# Changing an antibody's contacts with a Methanospirillum HAMP domain-containing protein

The target was a HAMP domain-containing protein from Methanospirillum, possibly just one domain of it, and the binder was an antibody Fv. All structures and binding outcomes here were computed, and none was measured.

Target: MNQEGDVNRLLGEVNSLAAHISEGRLFERLDISVYEGLDREIREEINALINAALLPYQFMAEKIRVISTGEIPDRIEEEFSGAFEDTRNNLNQCIDAINLLVSDGLLLTKAMEDGRLDIRTDAGRHQASSVQSSRALIVLLMR

Starting design: VH: QVQLQESGPGLVKPSETLSLTCTVSGSSLSDFGVHWVRQPPGKGLEGLGVIKRSGSPLYNSALMSRVTISKDNSKSQVSLKMSSLTAADTAVYYCARGLRFSILDVWGQGTTVTVSS VL: DIQMTQSPSSLSASLGDRVTISCSASQGIINLLNWYQQKPDGTVKLLIYYTSSLQSGVPSRFSGSGSGTDYTLTISSLQPEDIATYYCQQGSSARVTFGGGTKLEIK

In silico complex, binder last:
């Protein structure tokens, strides 16, 4: 009765948490504050298991969310293993590619400004501006 | 089990370079990162940087031009060097083990560094 | 770097009181928020990691909550050994940053 009641309560809590996680509610954990001994230990270990799986995902997903708003996040400096490291490396490559596009766009803008200055001073500077504009366009098309 | 201990000079002159060592026992430096954190007198904790388990350092922005963090896995030692010291660098310096997502679960006792002419 | 704002900077409370300390981040940190206790002798211990997970050996009177940019540490019944300064710290960036601290005194 007492041991079976404790297990049934845990199962109910786990089932509720699993349902919430499947709905995308990823920050919830089992409440340990009202438990002691083995009841607390089991819940702590289940929360640790959930953290091991969901924390890397949440971290990566936040980087993707920032990109989706048009902002450029910092590279992921956290170290991971296995499939999580592969995902981090892919995200960092995406961040690097975005930074390169922004850098090339700034060069294009500067080349256009220099072209206008060349009109004021010397035709020779037009050639430099044209080369920069062509490079930026080529990079954009290679996407 | 895992213990970290800072060591180095307690008194250093302005304009000199601070050199501190964090010695780690009970675990391998290849398994976690090590952070340096300082606390000026009467003030809060300030992160200085981390040496990641891979050996790559990362520095907090305010001090990145003056700070170098490195490690020697075979000696289980992490080094902090800080150049161009001023009185504002007087603080207690801590090293701490960094787990995933920068959870600093084990701290050294701290070593007091006074920068005075 | 991510800025952490902690309040209050100091707090005086009676034994048995419920104590609440607030911490705010300059951007979302996806619950990667840790709490530390620094005793008067300067020793620092992890209390809570990932917003609400208690470190081994931490009494159950300590709890953490929050999301997004706003986080809270609660001590449900203040004990004499809780005299310390408390710091929040974000782990969303490996360039860790701390709140300014909350000095807790009993009386």
């Amino acid at each position: 009765m007492n041991q079976e009641g404790d297990v049934n309560r845990l199962l109910g809590e786990v089932n509720s948490l699993a349902a919430h996680i499947s709905e995308g509610r990823l920050f919830e954990r089992l409440d340990i504050s009202v438990y002691e001994g083995l009841d607390r230990e089991i819940r702590e270990e289940i929360n640790a298991l959930i953290n091991a799986a969901l924390l890397p995902y949440q971290f990566m997903a936040e980087k993707i969310r920032v990109i989706s708003t048009g902002e450029i996040p910092d590279r992921i400096e956290e170290e991971f293993s296995g499939a999580f490291e592969d995902t981090r490396n892919n995200l960092n490559q995406c961040i690097d590619a975005i930074n390169l596009l922004v850098s090339d766009g700034l060069l294009l803008t500067k080349a256009m400004e220099d072209g206008r200055l060349d009109i004021r001073t010397d035709a020779g500077r037009h050639q430099a501006s044209s080369v920069q504009s062509s490079r930026a366009l080529i990079v954009l098309l290679m996407r | 089990q895992v213990q970290l201990q800072e060591s180095g000079p307690g008194l250093v002159k302005p304009s000199e370079t601070l050199s501190l060592t964090c010695t780690v026992s009970g675990s391998s430096l290849s398994d976690f990162g090590v952070h340096w954190v300082r606390q000026p007198p009467g003030k809060g904790l300030e992160g200085l940087g981390v040496i990641k388990r891979s050996g790559s350092p990362l520095y907090n922005s305010a001090l990145m031009s003056r700070v170098t963090i490195s490690k020697d896995n075979s000696k289980s030692q992490v080094s902090l060097k800080m150049s161009s010291l001023t009185a504002a660098d007087t603080a207690v310096y801590y090293c701490a083990r960094g787990l995933r997502f920068s959870i600093l679960d084990v701290w050294g006792q701290g070593t007091t560094v006074t920068v005075s002419s | 770097d991510i800025q952490m704002t902690q309040s209050p900077s100091s707090l005086s409370a009676s034994l048995g009181d419920r104590v609440t300390i607030s911490c705010s981040a300059s951007q979302g940190i996806i619950n990667l928020l840790n709490w530390y206790q620094q005793k008067p002798d300067g020793t620092v211990k992890l209390l809570i990691y990932y917003t609400s997970s208690l470190q081994s050996g931490v009494p159950s009177r300590f709890s953490g909550s929050g999301s997004g940019t706003d986080y809270t540490l609660t001590i449900s019944s203040l004990q004499p050994e809780d005299i310390a300064t408390y710091y929040c710290q974000q782990g969303s960036s490996a360039r860790v940053t701390f709140g300014g601290g909350t000095k807790l005194e009993i009386k």

The target's site combined a largely hydrophobic patch (Phe27, Leu55, Pro56, Phe59 and Phe80) with an acidic loop stretch (Glu77, Glu78 and Glu79). Numbering runs sequentially along each chain, without an antibody numbering scheme.

## Heavy-chain Leu58Asn

Heavy-chain Leu58, in CDR-H2, rested against the target's Glu77. Swapped into the starting design, Leu58Asn did not appreciably alter predicted binding and was not kept. Asparagine hydrogen-bonded to Glu77, and light-chain Arg95 gained a salt bridge there. However, heavy-chain Lys52 lost its own bridge and CDR-H2 lost backbone hydrogen bonds to target Glu79, so gains and losses may have cancelled.

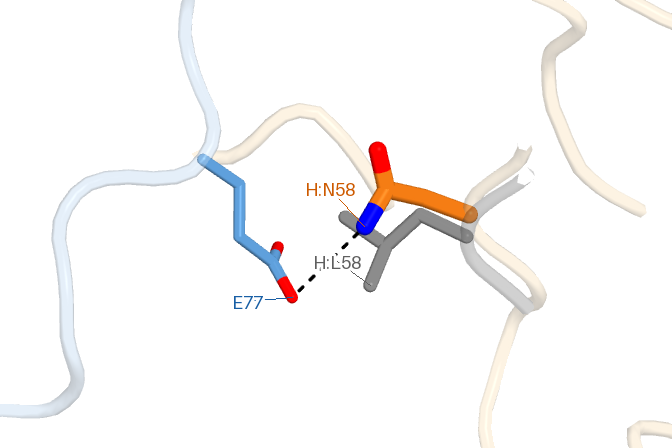
Heavy-chain Leu58Asn beside Glu77, with the old side chain gray, the new one orange and target residues blue. Only one of the repeated predictions is pictured each time, with dashes for its possible hydrogen bonds; some don't hold up in repeat predictions, and the text doesn't count them.

## Heavy-chain Arg53His

Heavy-chain Arg53 formed a salt bridge and a backbone hydrogen bond with target Glu79, and hydrogen-bonded to Ser81. Compared with the starting design, the histidine variant showed a loss of predicted affinity. It could not be placed reliably on the target. Histidine is shorter and mostly uncharged, so it probably could not replace arginine at this acidic loop.

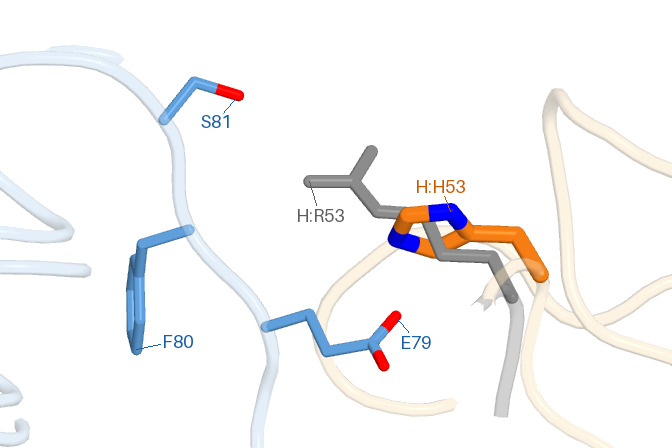
Heavy-chain Arg53His with target Glu79, Phe80 and Ser81.

## Light-chain Asn31Trp

Light-chain Asn31, in CDR-L1, lay against target Phe27. The Asn31Trp variant's modelled grip was looser than before. No dependable binding arrangement emerged, though tryptophan may simply have been too bulky.

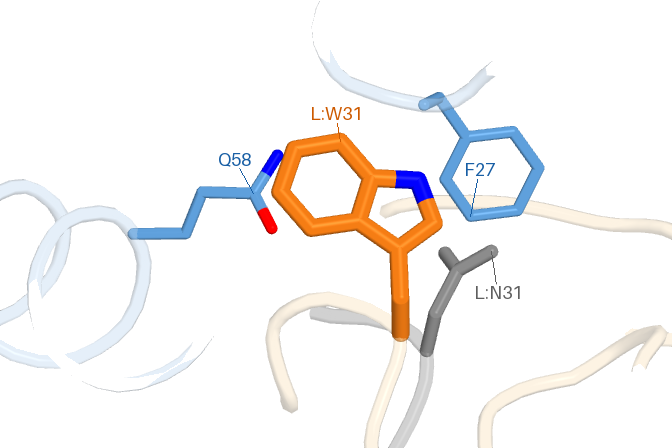
Light-chain Asn31Trp with target Phe27 and Gln58.

## Heavy-chain Lys52Asn + Ser102Arg

Heavy-chain Lys52 made a salt bridge and a hydrogen bond with target Glu77 and leaned on Glu79, while Ser102 had no lasting contact. With both changes, predicted engagement was severely impaired. The complex's geometry was uncertain, and neither change could be blamed alone.

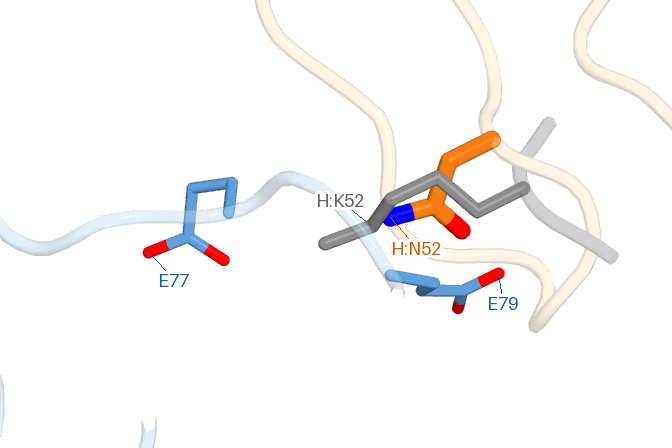
Heavy-chain Lys52Asn with target Glu77 and Glu79.

## Light-chain Ser53Leu

Light-chain Ser53, in CDR-L2, grazed target Asn51. In the Ser53Leu variant, computed binding was diminished. Leucine reached target Phe27, but heavy-chain Lys52 lost its polar links to Glu77, and heavy-chain Arg53 its backbone bond to Glu79. The new contact may have shifted the antibody at the heavy chain's expense.

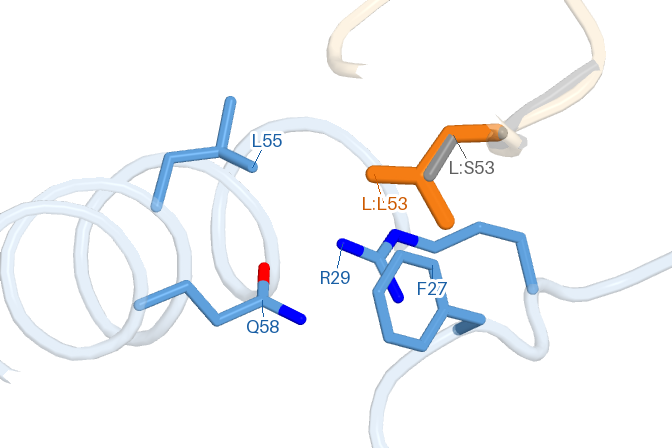
Light-chain Ser53Leu with target Phe27, Arg29, Leu55 and Gln58, the old binder overlaid on the new pose.

## Light-chain Asn31Ile

Light-chain Asn31 touched only Phe27 on the target. Swapped into the starting design, Asn31Ile boosted predicted binding, giving a new best design so far. Isoleucine contacted both Phe27 and Leu55, and light-chain Ser67 also settled against Phe27. A medium-sized nonpolar side chain likely suited this greasy surface better than a polar amide or a bulky indole.

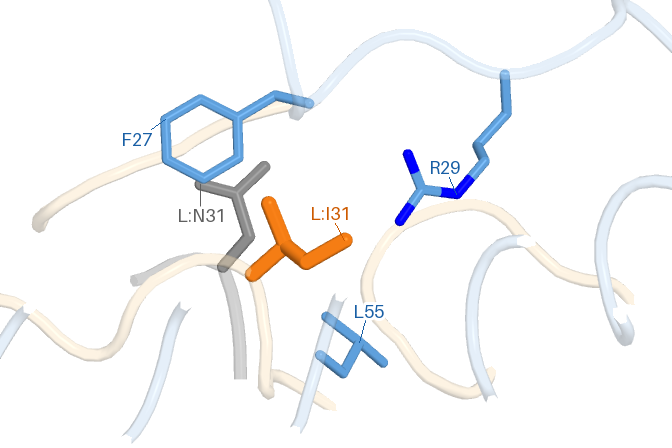
Light-chain Asn31Ile with target Phe27, Arg29 and Leu55.

## Light-chain Ile31Gly

Light-chain Ile31 now spanned target Phe27 and Leu55. Compared with the best design so far, the glycine variant lost predicted affinity, so isoleucine stayed. Glycine made no stable contact, and light-chain Ile30 and Ser67 also left Phe27, suggesting that the side chain supported its neighbours' packing too.

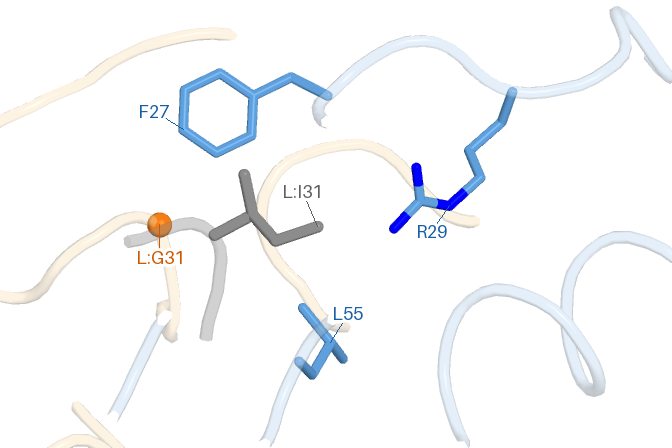
Light-chain Ile31Gly with target Phe27, Arg29 and Leu55.

## Heavy-chain Arg100Tyr

Heavy-chain Arg100, in CDR-H3, only brushed target Ala52. The Arg100Tyr variant's modelled grip was about as tight as before, and the change was not kept. Tyrosine nestled against target Pro56 and Phe80, but this extra contact brought no clear benefit.

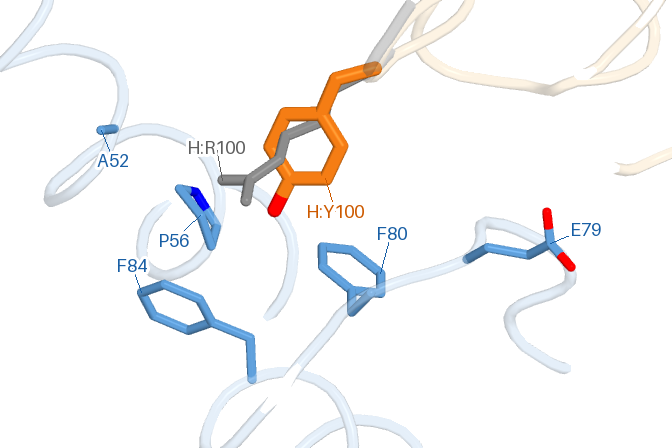
Heavy-chain Arg100Tyr with target Ala52, Pro56, Glu79, Phe80 and Phe84.

## Light-chain Tyr50Thr + Ser52Met

Light-chain Tyr50 covered target Asn51 and Leu55, while Ser52 skimmed Ile32. When the binder took on both changes, predicted engagement was impaired. Methionine reached target Arg29, but threonine hardly met Asn51 and Leu55. Losing the ring was a plausible cause, although the paired changes left that open.

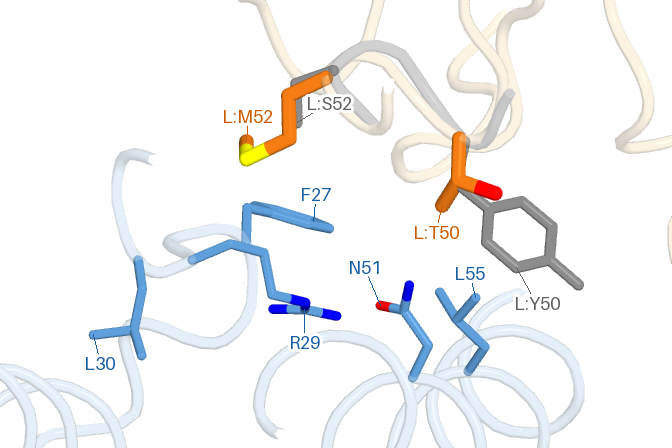
Light-chain Tyr50Thr + Ser52Met with target Phe27, Arg29, Leu30, Asn51 and Leu55.

## Heavy-chain Lys52Gly

Heavy-chain Lys52 paired with target Glu77 and lay against Glu79. In the Lys52Gly variant, computed binding was roughly preserved, and lysine was retained. Glycine only grazed Glu79, but light-chain Arg95 formed a salt bridge with Glu77, perhaps compensating. The missing lysine alone was therefore unlikely to explain the Lys52Asn + Ser102Arg result.

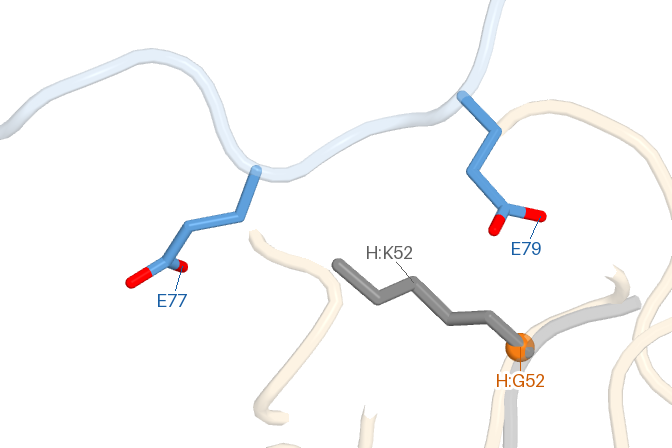
Heavy-chain Lys52Gly with target Glu77 and Glu79.

## Light-chain Ala94Leu

Light-chain Ala94, in CDR-L3, hydrogen-bonded through its backbone to target Glu78. Swapped into the best design so far, Ala94Leu strengthened predicted binding and was carried forward alongside light-chain Ile31. Leucine kept that bond and added packing against Glu77 and Glu78. Glutamate has a nonpolar stem beneath its charged tip, which may explain why leucine suited an acidic loop.

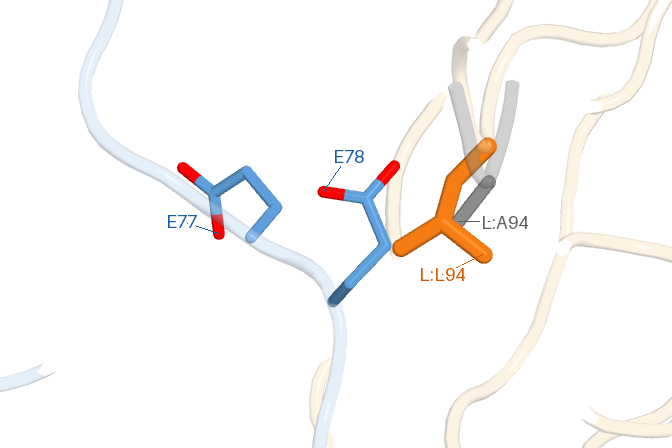
Light-chain Ala94Leu with target Glu77 and Glu78.

## Light-chain Leu32Tyr

Light-chain Leu32 sat against target Leu55. Relative to the best design so far, the tyrosine variant showed lower predicted affinity. Tyrosine touched Leu55 and Phe59 and hydrogen-bonded to their backbones, but light-chain Ile30 lost Phe59 and Ser67 lost Phe27. The larger ring may have crowded the existing packing.

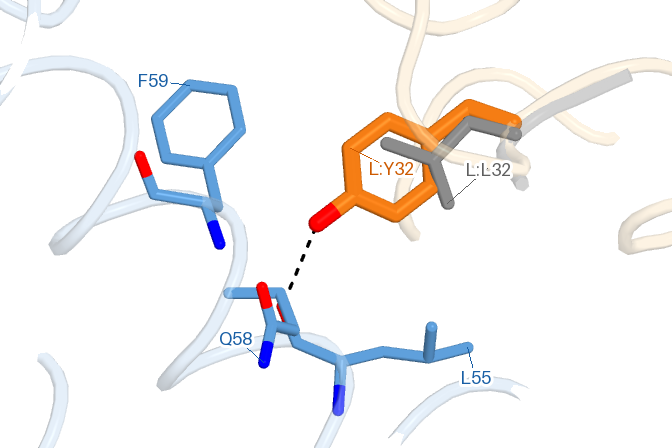
Light-chain Leu32Tyr with target Leu55, Gln58 and Phe59.

## Heavy-chain Phe101Ile

Heavy-chain Phe101, in CDR-H3, was surrounded by target Leu55, Pro56, Phe59 and Phe80. The Phe101Ile variant's modelled grip was far looser than before. Isoleucine lost all those partners and merely brushed Glu78. Hydrophobicity alone was apparently insufficient, and this pocket probably needed the ring's reach and flat shape.

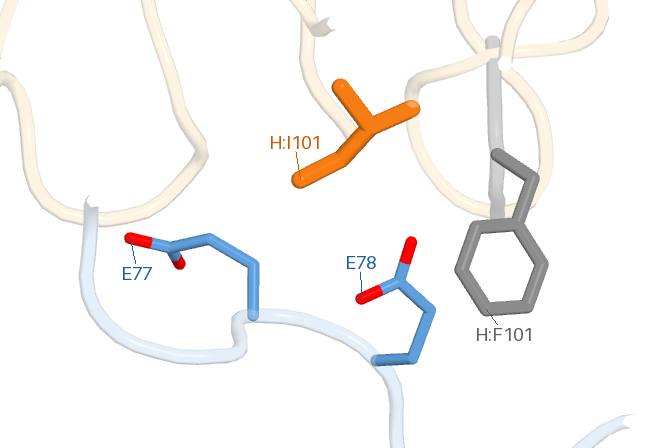
Heavy-chain Phe101Ile with target Glu77 and Glu78, the old binder overlaid on the new pose.

## Light-chain Tyr50Val

Light-chain Tyr50 lay across target Asn51 and Leu55. With valine there, the binder's expected engagement was impaired. Valine kept Leu55 but not Asn51, and light-chain Ser67 lost target Phe27. A small branched side chain seemed a poor substitute for the broad ring.

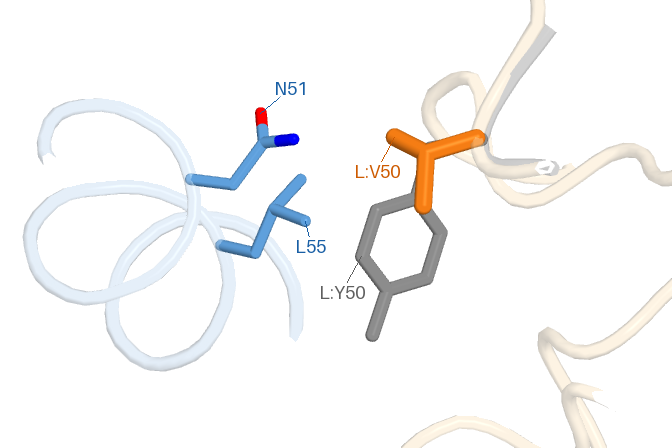
Light-chain Tyr50Val with target Asn51 and Leu55.

## Light-chain Tyr50Met

The same light-chain tyrosine, against target Asn51 and Leu55, was next changed to methionine. Computed binding was greatly diminished. Methionine still reached both residues, and Ser67 lost Phe27 just as with valine, so the contacts did not explain the larger drop. Tyrosine's rigid aromatic face may have mattered more than reach.

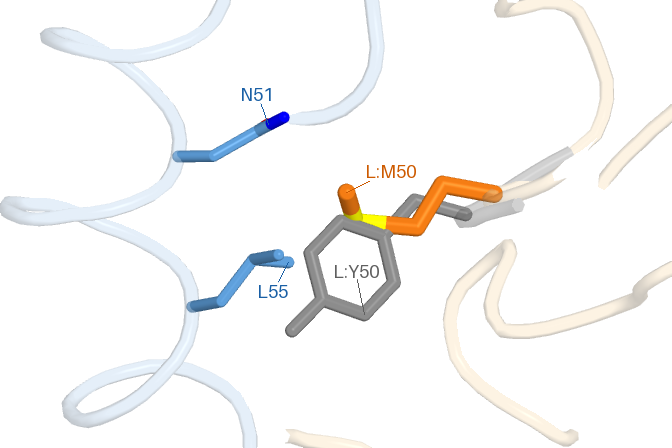
Light-chain Tyr50Met with target Asn51 and Leu55.

## Light-chain Ser92Tyr

Light-chain Ser92, in CDR-L3, made glancing contact with target Phe59 and Glu78. Swapped into the best design so far, Ser92Tyr left predicted binding about the same and was not kept. Tyrosine lay against Phe59 and Glu62, possibly offset by light-chain Ser67 losing Phe27.

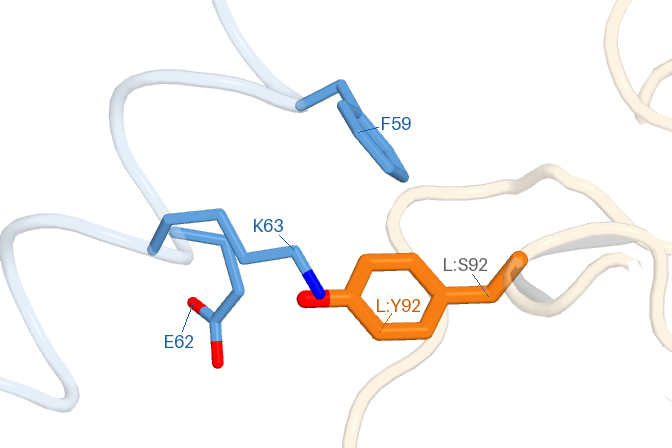
Light-chain Ser92Tyr with target Phe59, Glu62 and Lys63.

## Heavy-chain Arg100Leu + light-chain Ile30Leu

Heavy-chain Arg100 now skimmed target Pro56 and Phe84, while light-chain Ile30 contacted Gln58 and Phe59. Compared with the best design so far, the binder carrying both changes gained predicted affinity, and both were kept. Leu100 met target Glu78 and Phe80, while Leu30 met Phe27, Phe59 and Glu62. Heavy-chain Phe101 added contact with Glu78 and light-chain Ser60 hydrogen-bonded to Glu36, although light-chain Leu94 lost its backbone bond and Ser67 its contact. Better nonpolar packing was a likely reason, but neither change was tested alone.

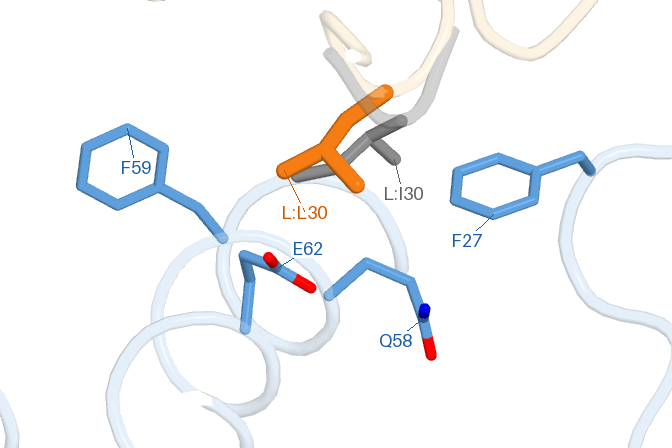
Light-chain Ile30Leu with target Phe27, Gln58, Phe59 and Glu62.

## The final design

The best design overall combined heavy-chain Arg100Leu with light-chain Ile30Leu + Asn31Ile + Ala94Leu. It was predicted to bind far better than the start, with a confidently modelled interface.

Final design: VH: QVQLQESGPGLVKPSETLSLTCTVSGSSLSDFGVHWVRQPPGKGLEGLGVIKRSGSPLYNSALMSRVTISKDNSKSQVSLKMSSLTAADTAVYYCARGLLFSILDVWGQGTTVTVSS VL: DIQMTQSPSSLSASLGDRVTISCSASQGILILLNWYQQKPDGTVKLLIYYTSSLQSGVPSRFSGSGSGTDYTLTISSLQPEDIATYYCQQGSSLRVTFGGGTKLEIK

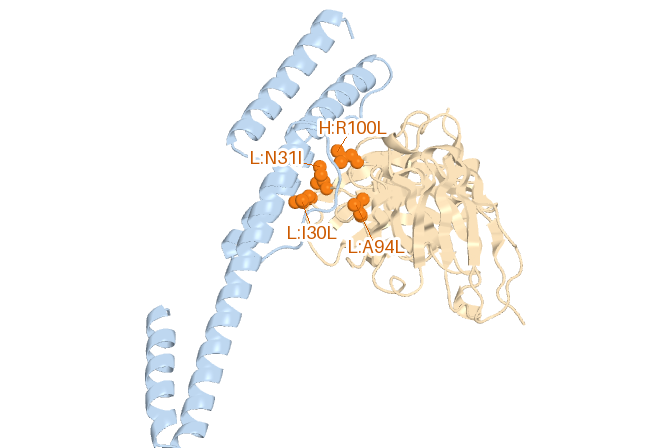
The final complex, with the target pale blue, the binder pale orange and side chains that differ from the start as orange spheres.

## What this target wants from a binder

At the target's hydrophobic patch, the predictions favored keeping the aromatic rings of heavy-chain Phe101, among Leu55, Pro56, Phe59 and Phe80, and light-chain Tyr50, across Asn51 and Leu55. Around them, they favored medium-sized aliphatic side chains: light-chain Ile31 and Leu32, and, as a pair, light-chain Leu30 and heavy-chain Leu100.

At the acidic loop, they favored heavy-chain Arg53 against target Glu79 and Ser81, and light-chain Leu94 along Glu77 and Glu78. Heavy-chain Lys52 and Leu58 were more flexible choices, each tolerating a replacement.

The predictions argued against trading either key ring for a non-aromatic side chain, emptying light-chain position 31, or putting large aromatics at light-chain 31 or 32. They also disfavored leucine at light-chain 53, where a new contact came at the cost of established ones across the interface.